Interviewer: The target is the ubiquinol-cytochrome c reductase iron-sulfur subunit from Pseudomonadota: MNNKGVDKSKRQFLTTALTVVGAVGSGYLAIPFLAQMQPSVKAMAAGAPVEVDISKIETGQLIRIAWRGKPVWILNRTPEVLTTLKSLDNELRDPLSNESNQPPSSKNPGRSIKPEIFVAVGLCTHLGCSPTFRPEIAPNDLGEQWKGGFFCPCHGSWFDLAGRVYRGVPAPSNLEIPPYRYVTDTRIIVGESSEEKKA

The starting antibody Fv, numbered sequentially along each chain, is: VH: QVQLQQSAAELARPGASVKMSCKASGYTFTGYRIHWVKQRPGQGLEWIGYIMPISGYTEYNQNFKDKTTLTADKSSSTAYMQLNSLTSEDSAVYYCARSYVTLLLEYWGQGTLVTVSA VL: DIVLTQSPASLAVSLGQRATISCRASESLLGSDYNYLNWFQQTPGQPPKLLIYGASKLKSGVPARFSGSGSGTDFSLNIHPMEEDDTAMYFCQQDYKTPLTFGGGTKLEIK

Predicted starting complex, target first:
């Protein structure tokens, strides 16, 4: 099984993944610790695609899943969010996602297959901190011009609700969009691109 | 009313340090950057850097990174700039200015004059 | 660093006539659909005052006799008709990349 998609924040995540899954000490520790793990469960948790029922995600709600040792966000965006995204391009570093990581199916203004469901890797592209979901308009700490987005508390990087990074913040690129596809209108699978369909 | 009120003029000797302030009012201090700009008499404008008060993150013009230190106090809505190891070339007016997520310097303080003389 | 070259360094214009100040950038200031070039006016003893942003957008409260044009690397500020209150220094400034940089300035006077 070849897992594609080398992690952009490799050093930070690979350290975590290596401590959980790594081969270090396998030569002498393999016997009792691996025997306690169920074969079908242990391999699947780290790298397998993840199927998600999105019908249970309310409008405006964000949920988190784990995929390849990384947090993945799934957000059901309101119509107001979609309208706001159209107005932001001149405030953004990479408004067309030309220098950011996403599948071809998500290279569009909403960075999604369908506009209402946003799927992203929840790691800041600066140094891999976890941004906070900040959907509120004009909160008392982000200023009256804030229109909803993600805020990274480590160094103050700002992202819109398509994960597009603002100019003049430390993060260099948009949030990563993982490969994903719809299985049905109400279910997606994270870890498989729509471009990977087989005949 | 957005207002940036800067501290009084400073007279200093070579080799000393000065710390000036920029007190913000009329807006949410933590939601905006504070920039600092130098202007020597009869000369152009040089951007020094900015601070993001919400996180304390700073970015400096390389020409000033060893000369200046930018800080902010969220509780008093005040940004500070310290100039170190003063020389006569540091004699200038220093402005603070505000920007949002873009880098547009829309609102400016009145300036703080620093005079360095033996 | 992006270098901004203003010309002329000094300009005298008769009342009621057109003043034109040029600014050339060492690299393109055009992102997506927006030019990251601003114009400031400064009178003696005062901070710079923003006139034009995004190359051509007039800041609220600035008289319509000020206008900006240009794209990419070549930009102009126009003042027409020239009035006495317009005697000042004028700076172009880019906010495309840090470090933010300013042009050398143009001294505008009544002829």
């Amino acid at each position: 099984m070849n897992n594609k998609g080398v992690d952009k924040s490799k050093r930070q995540f690979l350290t975590t993944a290596l401590t959980v899954v790594g081969a270090v000490g396998s030569g002498y520790l393999a016997i009792p610790f691996l025997a306690q793990m169920q074969p079908s469960v242990k391999a699947m948790a780290a790298g397998a695609p993840v199927e998600v029922d999105i019908s249970k995600i309310e409008t405006g709600q964000l949920i988190r899943i784990a995929w390849r040792g990384k947090p993945v966000w799934i957000l059901n965006r309101t119509p107001e969010v979609l309208t706001t995204l159209k107005s932001l391009d001149n405030e953004l570093r990479d408004p067309l996602s030309n220098e950011s990581n996403q599948p071809p199916s998500s290279k569009n203004p909403g960075r999604s297959i369908k506009p209402e469901i946003f799927v992203a890797v929840g790691l800041c592209t600066h140094l891999g901190c976890s941004p906070t979901f900040r959907p509120e308009i004009a909160p008392n700490d982000l200023g009256e011009q804030w229109k909803g987005g993600f805020f990274c508390p480590c160094h103050g990087s700002w992202f819109d609700l398509a994960g597009r990074v603002y100019r003049g913040v430390p993060a260099p690129s948009n949030l990563e969009i993982p490969p994903y596809r719809y299985v049905t209108d109400t279910r997606i699978i994270v870890g498989e691109s729509s471009e990977e369909k087989k005949a | 009313q957005v207002q940036l009120q800067q501290s009084a003029a400073e007279l200093a000797r070579p080799g000393a340090s000065v710390k000036m302030s920029c007190k913000a009012s009329g807006y949410t201090f933590t939601g905006y950057r504070i920039h600092w700009v130098k202007q020597r008499p009869g000369q152009g404008l040089e951007w020094i850097g900015y601070i993001m008060p919400i996180s304390g993150y700073t970015e400096y013009n390389q020409n000033f990174k060893d000369k200046t230190t930018l800080t902010a106090d969220k509780s008093s809505s005040t940004a500070y700039m310290q100039l170190n190891s003063l020389t006569s070339e540091d004699s200038a007016v220093y402005y603070c200015a505000r920007s949002y997520v873009t880098l547009l310097l829309e609102y400016w303080g009145q300036g703080t004059l620093v005079t360095v003389s033996a | 660093d992006i270098v901004l070259t203003q010309s002329p360094a000094s300009l005298a214009v008769s009342l009621g006539q057109r003043a034109t100040i040029s600014c050339r950038a060492s690299e393109s200031l055009l992102g997506s659909d927006y030019n990251y070039l601003n114009w400031f006016q400064q009178t003696p003893g005062q901070p710079p005052k923003l006139l034009i942003y995004g190359a051509s957008k007039l800041k609220s409260g600035v008289p319509a006799r000020f206008s900006g044009s240009g794209s990419g690397t070549d930009f102009s500020l126009n003042i027409h008709p020239m009035e006495e209150d317009d005697t000042a220094m004028y700076f172009c400034q880019q906010d495309y990349k840090t470090p933010l940089t300013f042009g050398g300035g143009t001294k505008l006077e009544i002829k």

Designer: Every structure and effect here comes from computational prediction, and none is confirmed by experiment.

Interviewer: How is predicted binding affected by heavy-chain Ile54 to Val?

Designer: Negatively. Ile54, in CDR-H2, rests against the target's Asp141 and Phe151. Valine is one carbon shorter and may not reach as well, but the mutant has no reliable pose, so that is only an inference. Ile54 stays.

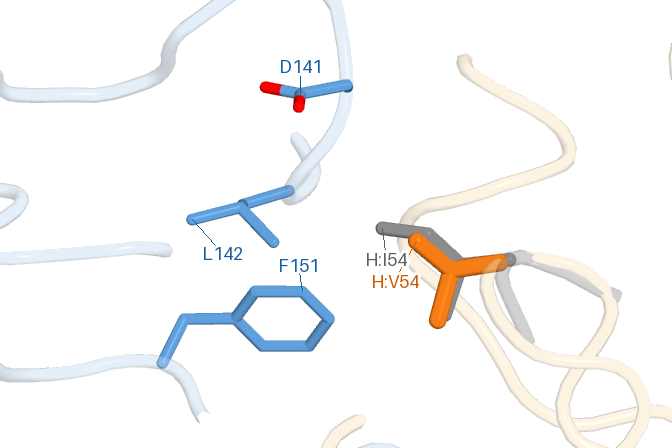
Heavy-chain Ile54 to Val near the target's Asp141, Leu142 and Phe151, with the old side chain gray, the new one orange and target residues blue. The close-ups each come from a single predicted structure, whose polar contacts are dashed; the text follows the consensus of the predictions, so the two can differ.

Interviewer: Does heavy-chain Val101 to Pro make the binder less effective in the predictions?

Designer: No, far more effective. Val101, in CDR-H3, touches the target's Glu91, Trp158 and Tyr166. Proline keeps the aromatic partners and drops Glu91. Its ring may steady the loop, and a nonpolar side chain probably gives up little by leaving a charged neighbor. This mutant becomes the best design so far.

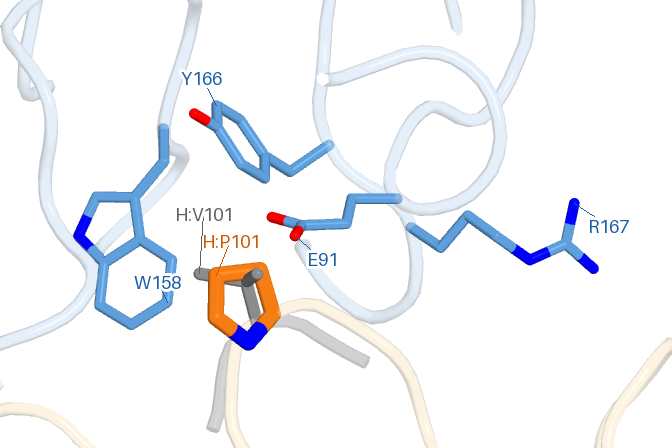
Heavy-chain Val101 to Pro, with the target's Glu91, Trp158, Tyr166 and Arg167.

Interviewer: Rate heavy-chain Gly31 to Leu as positive, negative or null for predicted affinity.

Designer: Negative, most likely, and by a wide margin. Gly31, in CDR-H1, makes a backbone-to-backbone hydrogen bond with the target's Asp141. A bulky leucine could obstruct that close approach or disfavor a bend that glycine allows. The mutant's placement is too uncertain to tell which, and glycine remains.

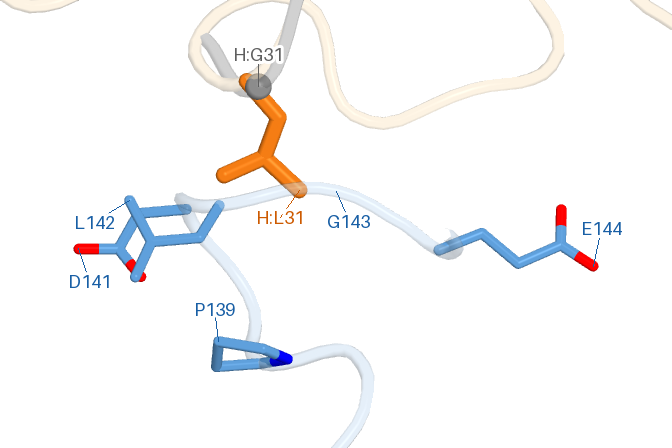
Heavy-chain Gly31 to Leu, laid onto the earlier design's pose, with the target's Pro139, Asp141, Leu142, Gly143 and Glu144.

Interviewer: Determine whether modelled binding rises after heavy-chain Met52 to Ile.

Designer: Yes, it rises. Met52, in CDR-H2, lies against the target's Gly156, whereas isoleucine meets Pro170. Nearby, heavy-chain Pro101 gains backbone-to-backbone hydrogen bonds with the target's Arg167 and Gly168. Heavy-chain Arg33 trades its contacts with those residues for a bond to the Gly156 backbone, and heavy-chain Tyr50 loses its bond to Gly168. The compact, branched side chain seems to let CDR-H3 settle against the target. Ile52 is carried forward with Pro101.

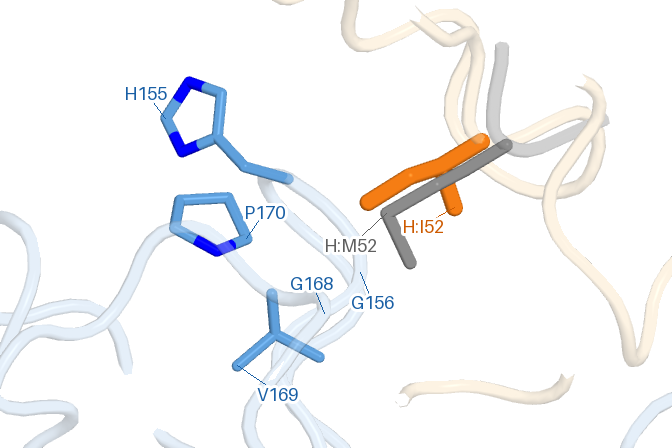
Heavy-chain Met52 to Ile, with the target's His155, Gly156, Gly168, Val169 and Pro170.

Interviewer: Is the heavy-chain Thr30 to Gly mutant predicted to bind better than, worse than or the same as the best design so far?

Designer: Much worse. Thr30, in CDR-H1, hydrogen-bonds to the backbone of the target's Asp141. Glycine has no side chain and makes a loop more flexible, either of which could undermine that attachment. With no dependable pose for the mutant, the cause is uncertain. Threonine is kept.

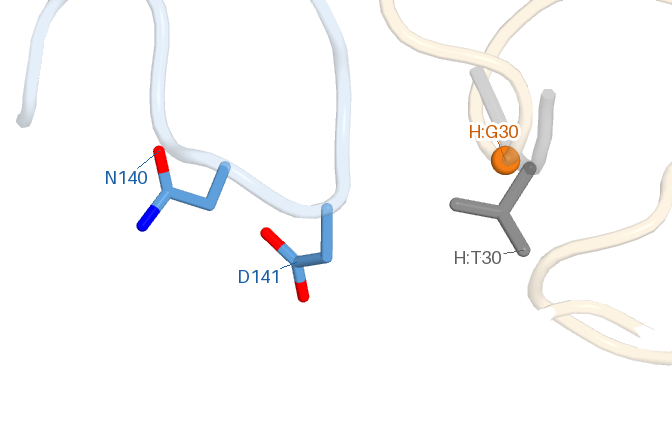
Heavy-chain Thr30 to Gly beside the target's Asn140 and Asp141.

Interviewer: What does heavy-chain Tyr50 to Asn do to predicted binding?

Designer: It weakens it. Tyr50, in CDR-H2, only grazes the target's Gly168 and Val169, and asparagine makes no lasting contact. The larger changes are indirect: heavy-chain Pro101 loses its backbone bonds to Arg167 and Gly168, and heavy-chain Arg33 gives up its Gly156 bond and returns to Gly168. I infer that the ring holds its neighbors in position. Tyr50 stays.

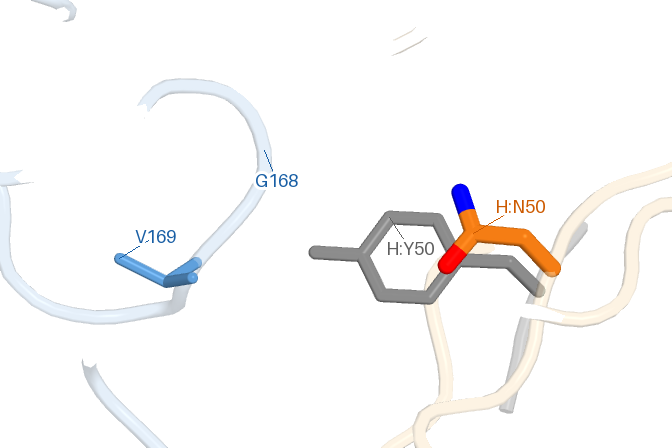
Heavy-chain Tyr50 to Asn, with the target's Gly168 and Val169.

Interviewer: Is heavy-chain Pro101 to Leu expected to make the binder less effective?

Designer: No, more effective. Leucine retains proline's packing on the target's Trp158 and Tyr166 and its backbone bonds to Arg167 and Gly168, and it also reaches Trp146. Heavy-chain Ile52 and Ile54 pick up Trp158 too, and Ile52 gains Gly156, although heavy-chain Arg33 loses its Gly156 bond and light-chain Ser32 leaves the target's Leu96. A longer hydrophobic side chain appears to fill this aromatic patch more fully. The best design so far now carries Ile52 and Leu101.

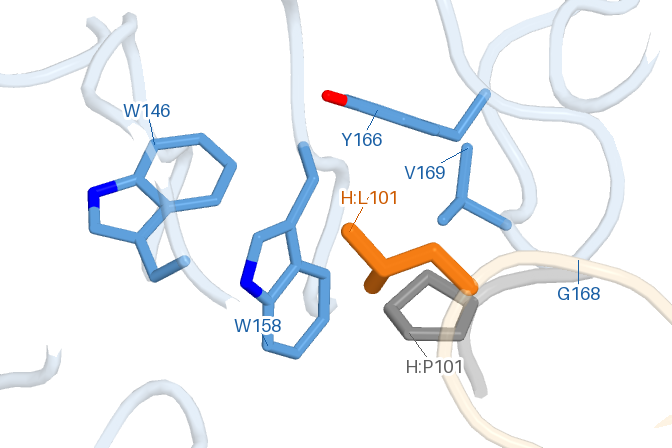
Heavy-chain Pro101 to Leu, with the target's Trp146, Trp158, Tyr166, Gly168 and Val169.

Interviewer: Would you rate heavy-chain Leu101 to Phe positive, negative or null for computed affinity?

Designer: Negative, most likely. Phenylalanine keeps all of leucine's partners and adds the target's Glu91. But while heavy-chain Tyr100 gains contact with Trp158, heavy-chain Ile52 and Ile54 lose it, and heavy-chain Tyr32 loses its bond to Gln145. The rigid ring may be too large to fit without disturbing the surrounding loops, so leucine remains.

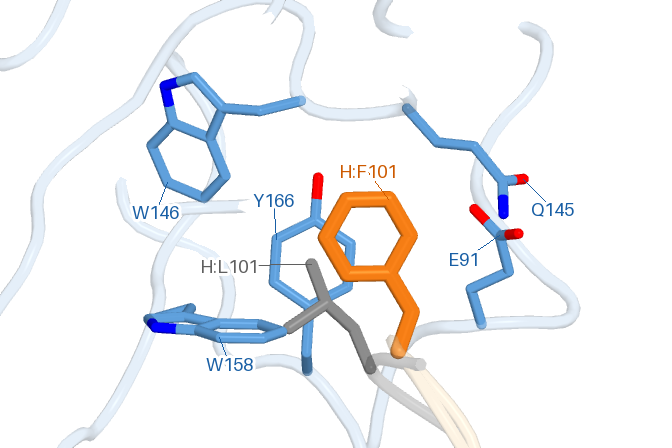
Heavy-chain Leu101 to Phe, with the target's Glu91, Gln145, Trp146, Trp158 and Tyr166.

Interviewer: Does predicted binding rise after heavy-chain Tyr100 to Thr?

Designer: No, it falls sharply. Tyr100, in CDR-H3, lies along the target's Gly143 and Gln145 and hydrogen-bonds to the backbone of Leu142 and Trp146. Threonine keeps only the Gln145 contact. It has a hydroxyl too, but presumably on too short a side chain to reach. CDR-H1 also suffers, as heavy-chain Thr28 loses its bonds to Glu144 and heavy-chain Gly31 its bond to Asp141. Tyr100 is retained.

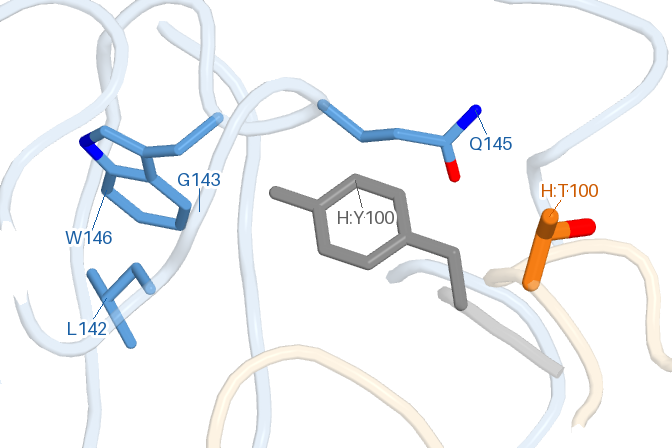
Heavy-chain Tyr100 to Thr, with the target's Leu142, Gly143, Gln145 and Trp146.

Interviewer: Is the heavy-chain Ile52 to Met mutant better than, worse than or the same as the best design so far for modelled binding?

Designer: Far worse. Both residues touch the target's Gly156 and Trp158, but methionine meets Val169 instead of Pro170. Heavy-chain Arg33 and Tyr50 recover their old bonds to the Arg167 and Gly168 backbone, while the heavy chain loses the Gly31 bond to Asp141, the Tyr32 bond to Gln145 and the Ile54 contact with Trp158. Isoleucine is thus favored with either proline or leucine at 101, perhaps because it seats the loops better, and it stays.

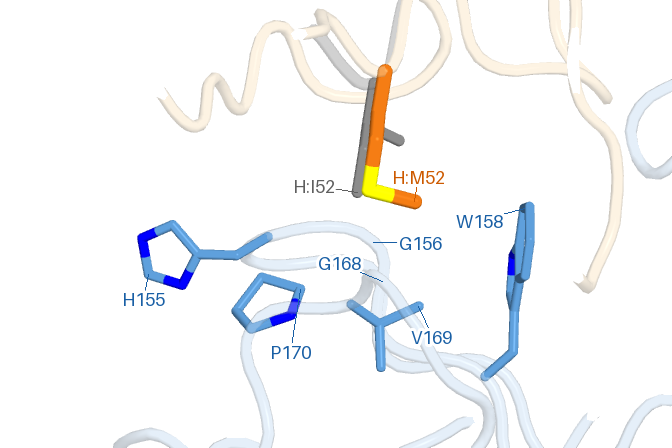
Heavy-chain Ile52 to Met, with the target's His155, Gly156, Trp158, Gly168, Val169 and Pro170.

Interviewer: How is expected binding affected by light-chain Tyr36 to Phe?

Designer: Very negatively. Tyr36, in CDR-L1, leans on the target's Arg167 and hydrogen-bonds to the backbone of Asn90. Phenylalanine, lacking only the hydroxyl, keeps the packing and loses the bond. Heavy-chain Tyr32, Ile52 and Ile54 also lose their respective contacts with Gln145, Gly156 and Trp158, which suggests that this hydroxyl helps orient the whole antibody. Tyrosine is kept.

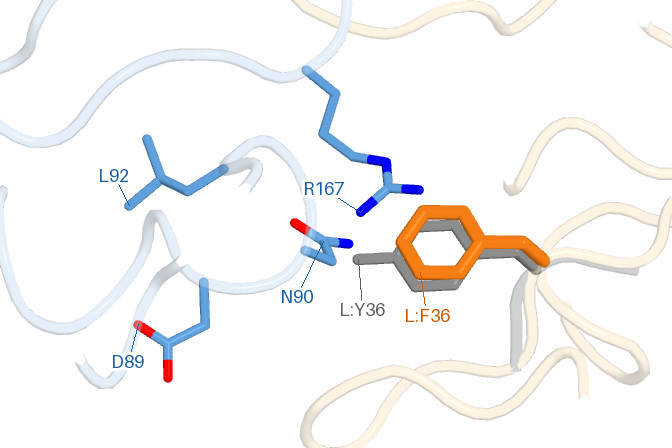
Light-chain Tyr36 to Phe, with the target's Asp89, Asn90, Leu92 and Arg167.

Interviewer: Does heavy-chain Tyr100 to Val leave the binder less effective in the model?

Designer: Yes, far less effective. Valine hardly reaches the target's Gln145, and tyrosine's bonds to Leu142 and Trp146 are gone. Heavy-chain Thr28 again loses Glu144, and heavy-chain Tyr32 moves from Gly143 to pack on Gln145. Polar threonine and nonpolar valine both fare badly, so this position probably needs tyrosine's reach, though the ring and the hydroxyl aren't tested separately. Tyr100 stays.

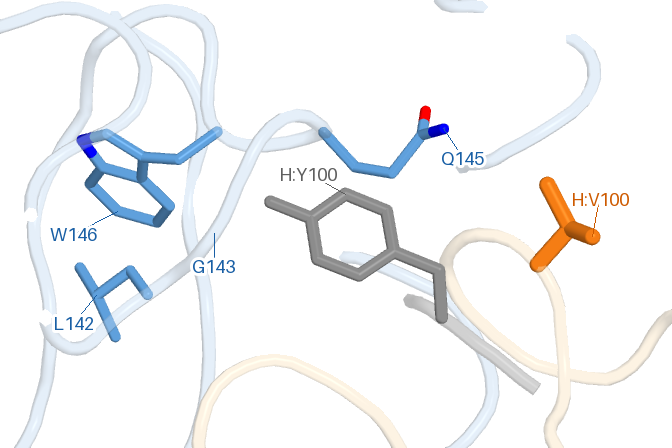
Heavy-chain Tyr100 to Val, with the target's Leu142, Gly143, Gln145 and Trp146.

Interviewer: Rate light-chain Tyr36 to Ser as positive, negative or null for predicted affinity.

Designer: Negative, most likely. Serine loses the bond to the target's Asn90 and only brushes Arg167. The antibody shifts: heavy-chain Ser55 and Tyr57 gain contacts with Pro153 and Cys154, while heavy-chain Thr28 and Tyr32 let go of Glu144 and Gly143, respectively. Both replacements point to a need for a hydroxyl held far enough out, though the contacts don't clearly explain why serine costs less than phenylalanine. Tyr36 remains.

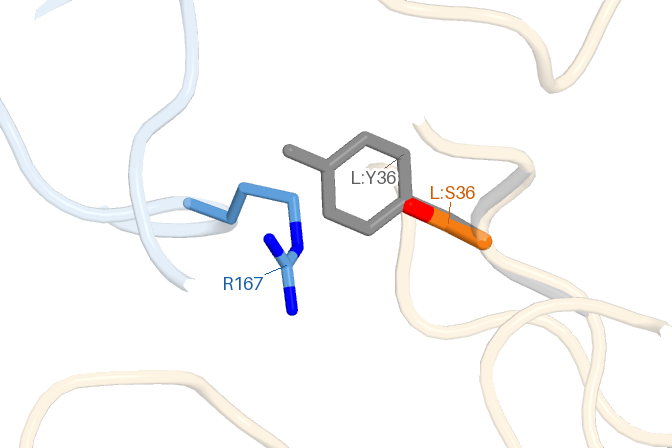
Light-chain Tyr36 to Ser beside the target's Arg167, with the old binder laid onto the new pose.

Interviewer: Determine whether computed binding rises after heavy-chain Tyr32 to Ala.

Designer: No, it falls steeply. Tyr32, in CDR-H1, covers the target's Gly143 and hydrogen-bonds with Gln145 and with both the side chain and backbone of Glu144. Alanine holds no stable contact. Heavy-chain Thr28 also loses Glu144 and heavy-chain Ile54 loses Trp158, and new backbone bonds from heavy-chain Arg33, Tyr50 and Tyr100 evidently don't compensate. A methyl group seems too small and nonpolar for this loop, so tyrosine stays.

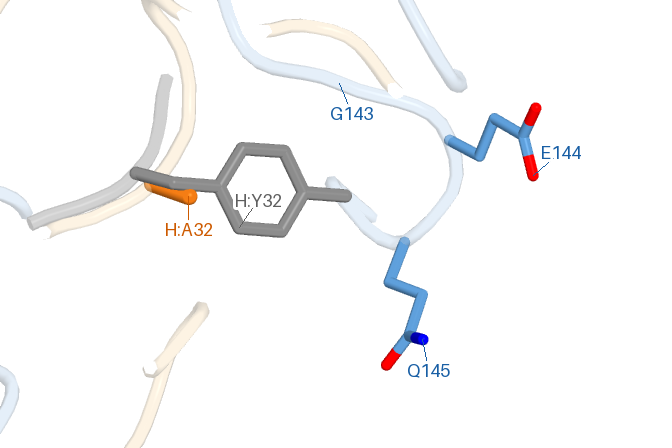
Heavy-chain Tyr32 to Ala, with the target's Gly143, Glu144 and Gln145.

Interviewer: Which design is best overall?

Designer: The one with heavy-chain Met52 to Ile and Val101 to Leu. It has a confidently modelled interface and is predicted to bind far better than the start: VH: QVQLQQSAAELARPGASVKMSCKASGYTFTGYRIHWVKQRPGQGLEWIGYIIPISGYTEYNQNFKDKTTLTADKSSSTAYMQLNSLTSEDSAVYYCARSYLTLLLEYWGQGTLVTVSA VL: DIVLTQSPASLAVSLGQRATISCRASESLLGSDYNYLNWFQQTPGQPPKLLIYGASKLKSGVPARFSGSGSGTDFSLNIHPMEEDDTAMYFCQQDYKTPLTFGGGTKLEIK

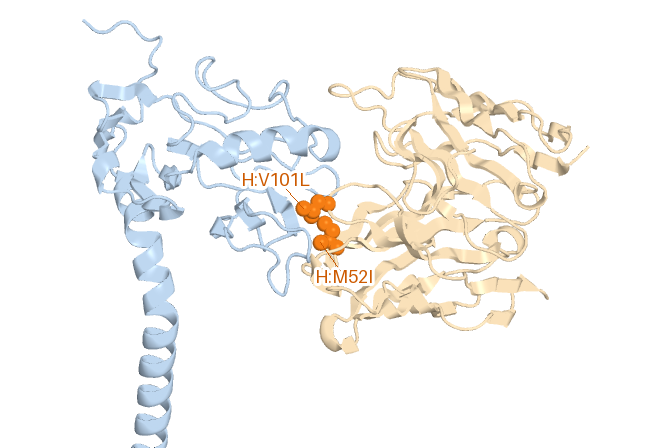
The whole final complex, with the target pale blue, the binder pale orange and the side chains that differ from the start as orange spheres.

Interviewer: What does this target want from a binder?

Designer: The predictions favor medium-sized aliphatic side chains around its Trp158. Heavy-chain Leu101 fits against Trp146, Trp158 and Tyr166 while bonding through its backbone to Arg167 and Gly168. Heavy-chain Ile52 reaches Pro170, and heavy-chain Ile54 reaches Phe151.

Along the target's loop from Asp141 to Trp146, they favor hydrogen bonds, many to its backbone, from heavy-chain Thr30, Gly31, Tyr32 and Tyr100. Light-chain Tyr36 needs its hydroxyl for the target's Asn90, and heavy-chain Tyr50 seems to matter as a support.

They disfavor shrinking any of those tyrosines and, in the heavy chain, glycine at 30, bulk at 31, methionine at 52, valine at 54 and phenylalanine at 101. Here an added contact is worth having only if the neighboring loops stay well seated.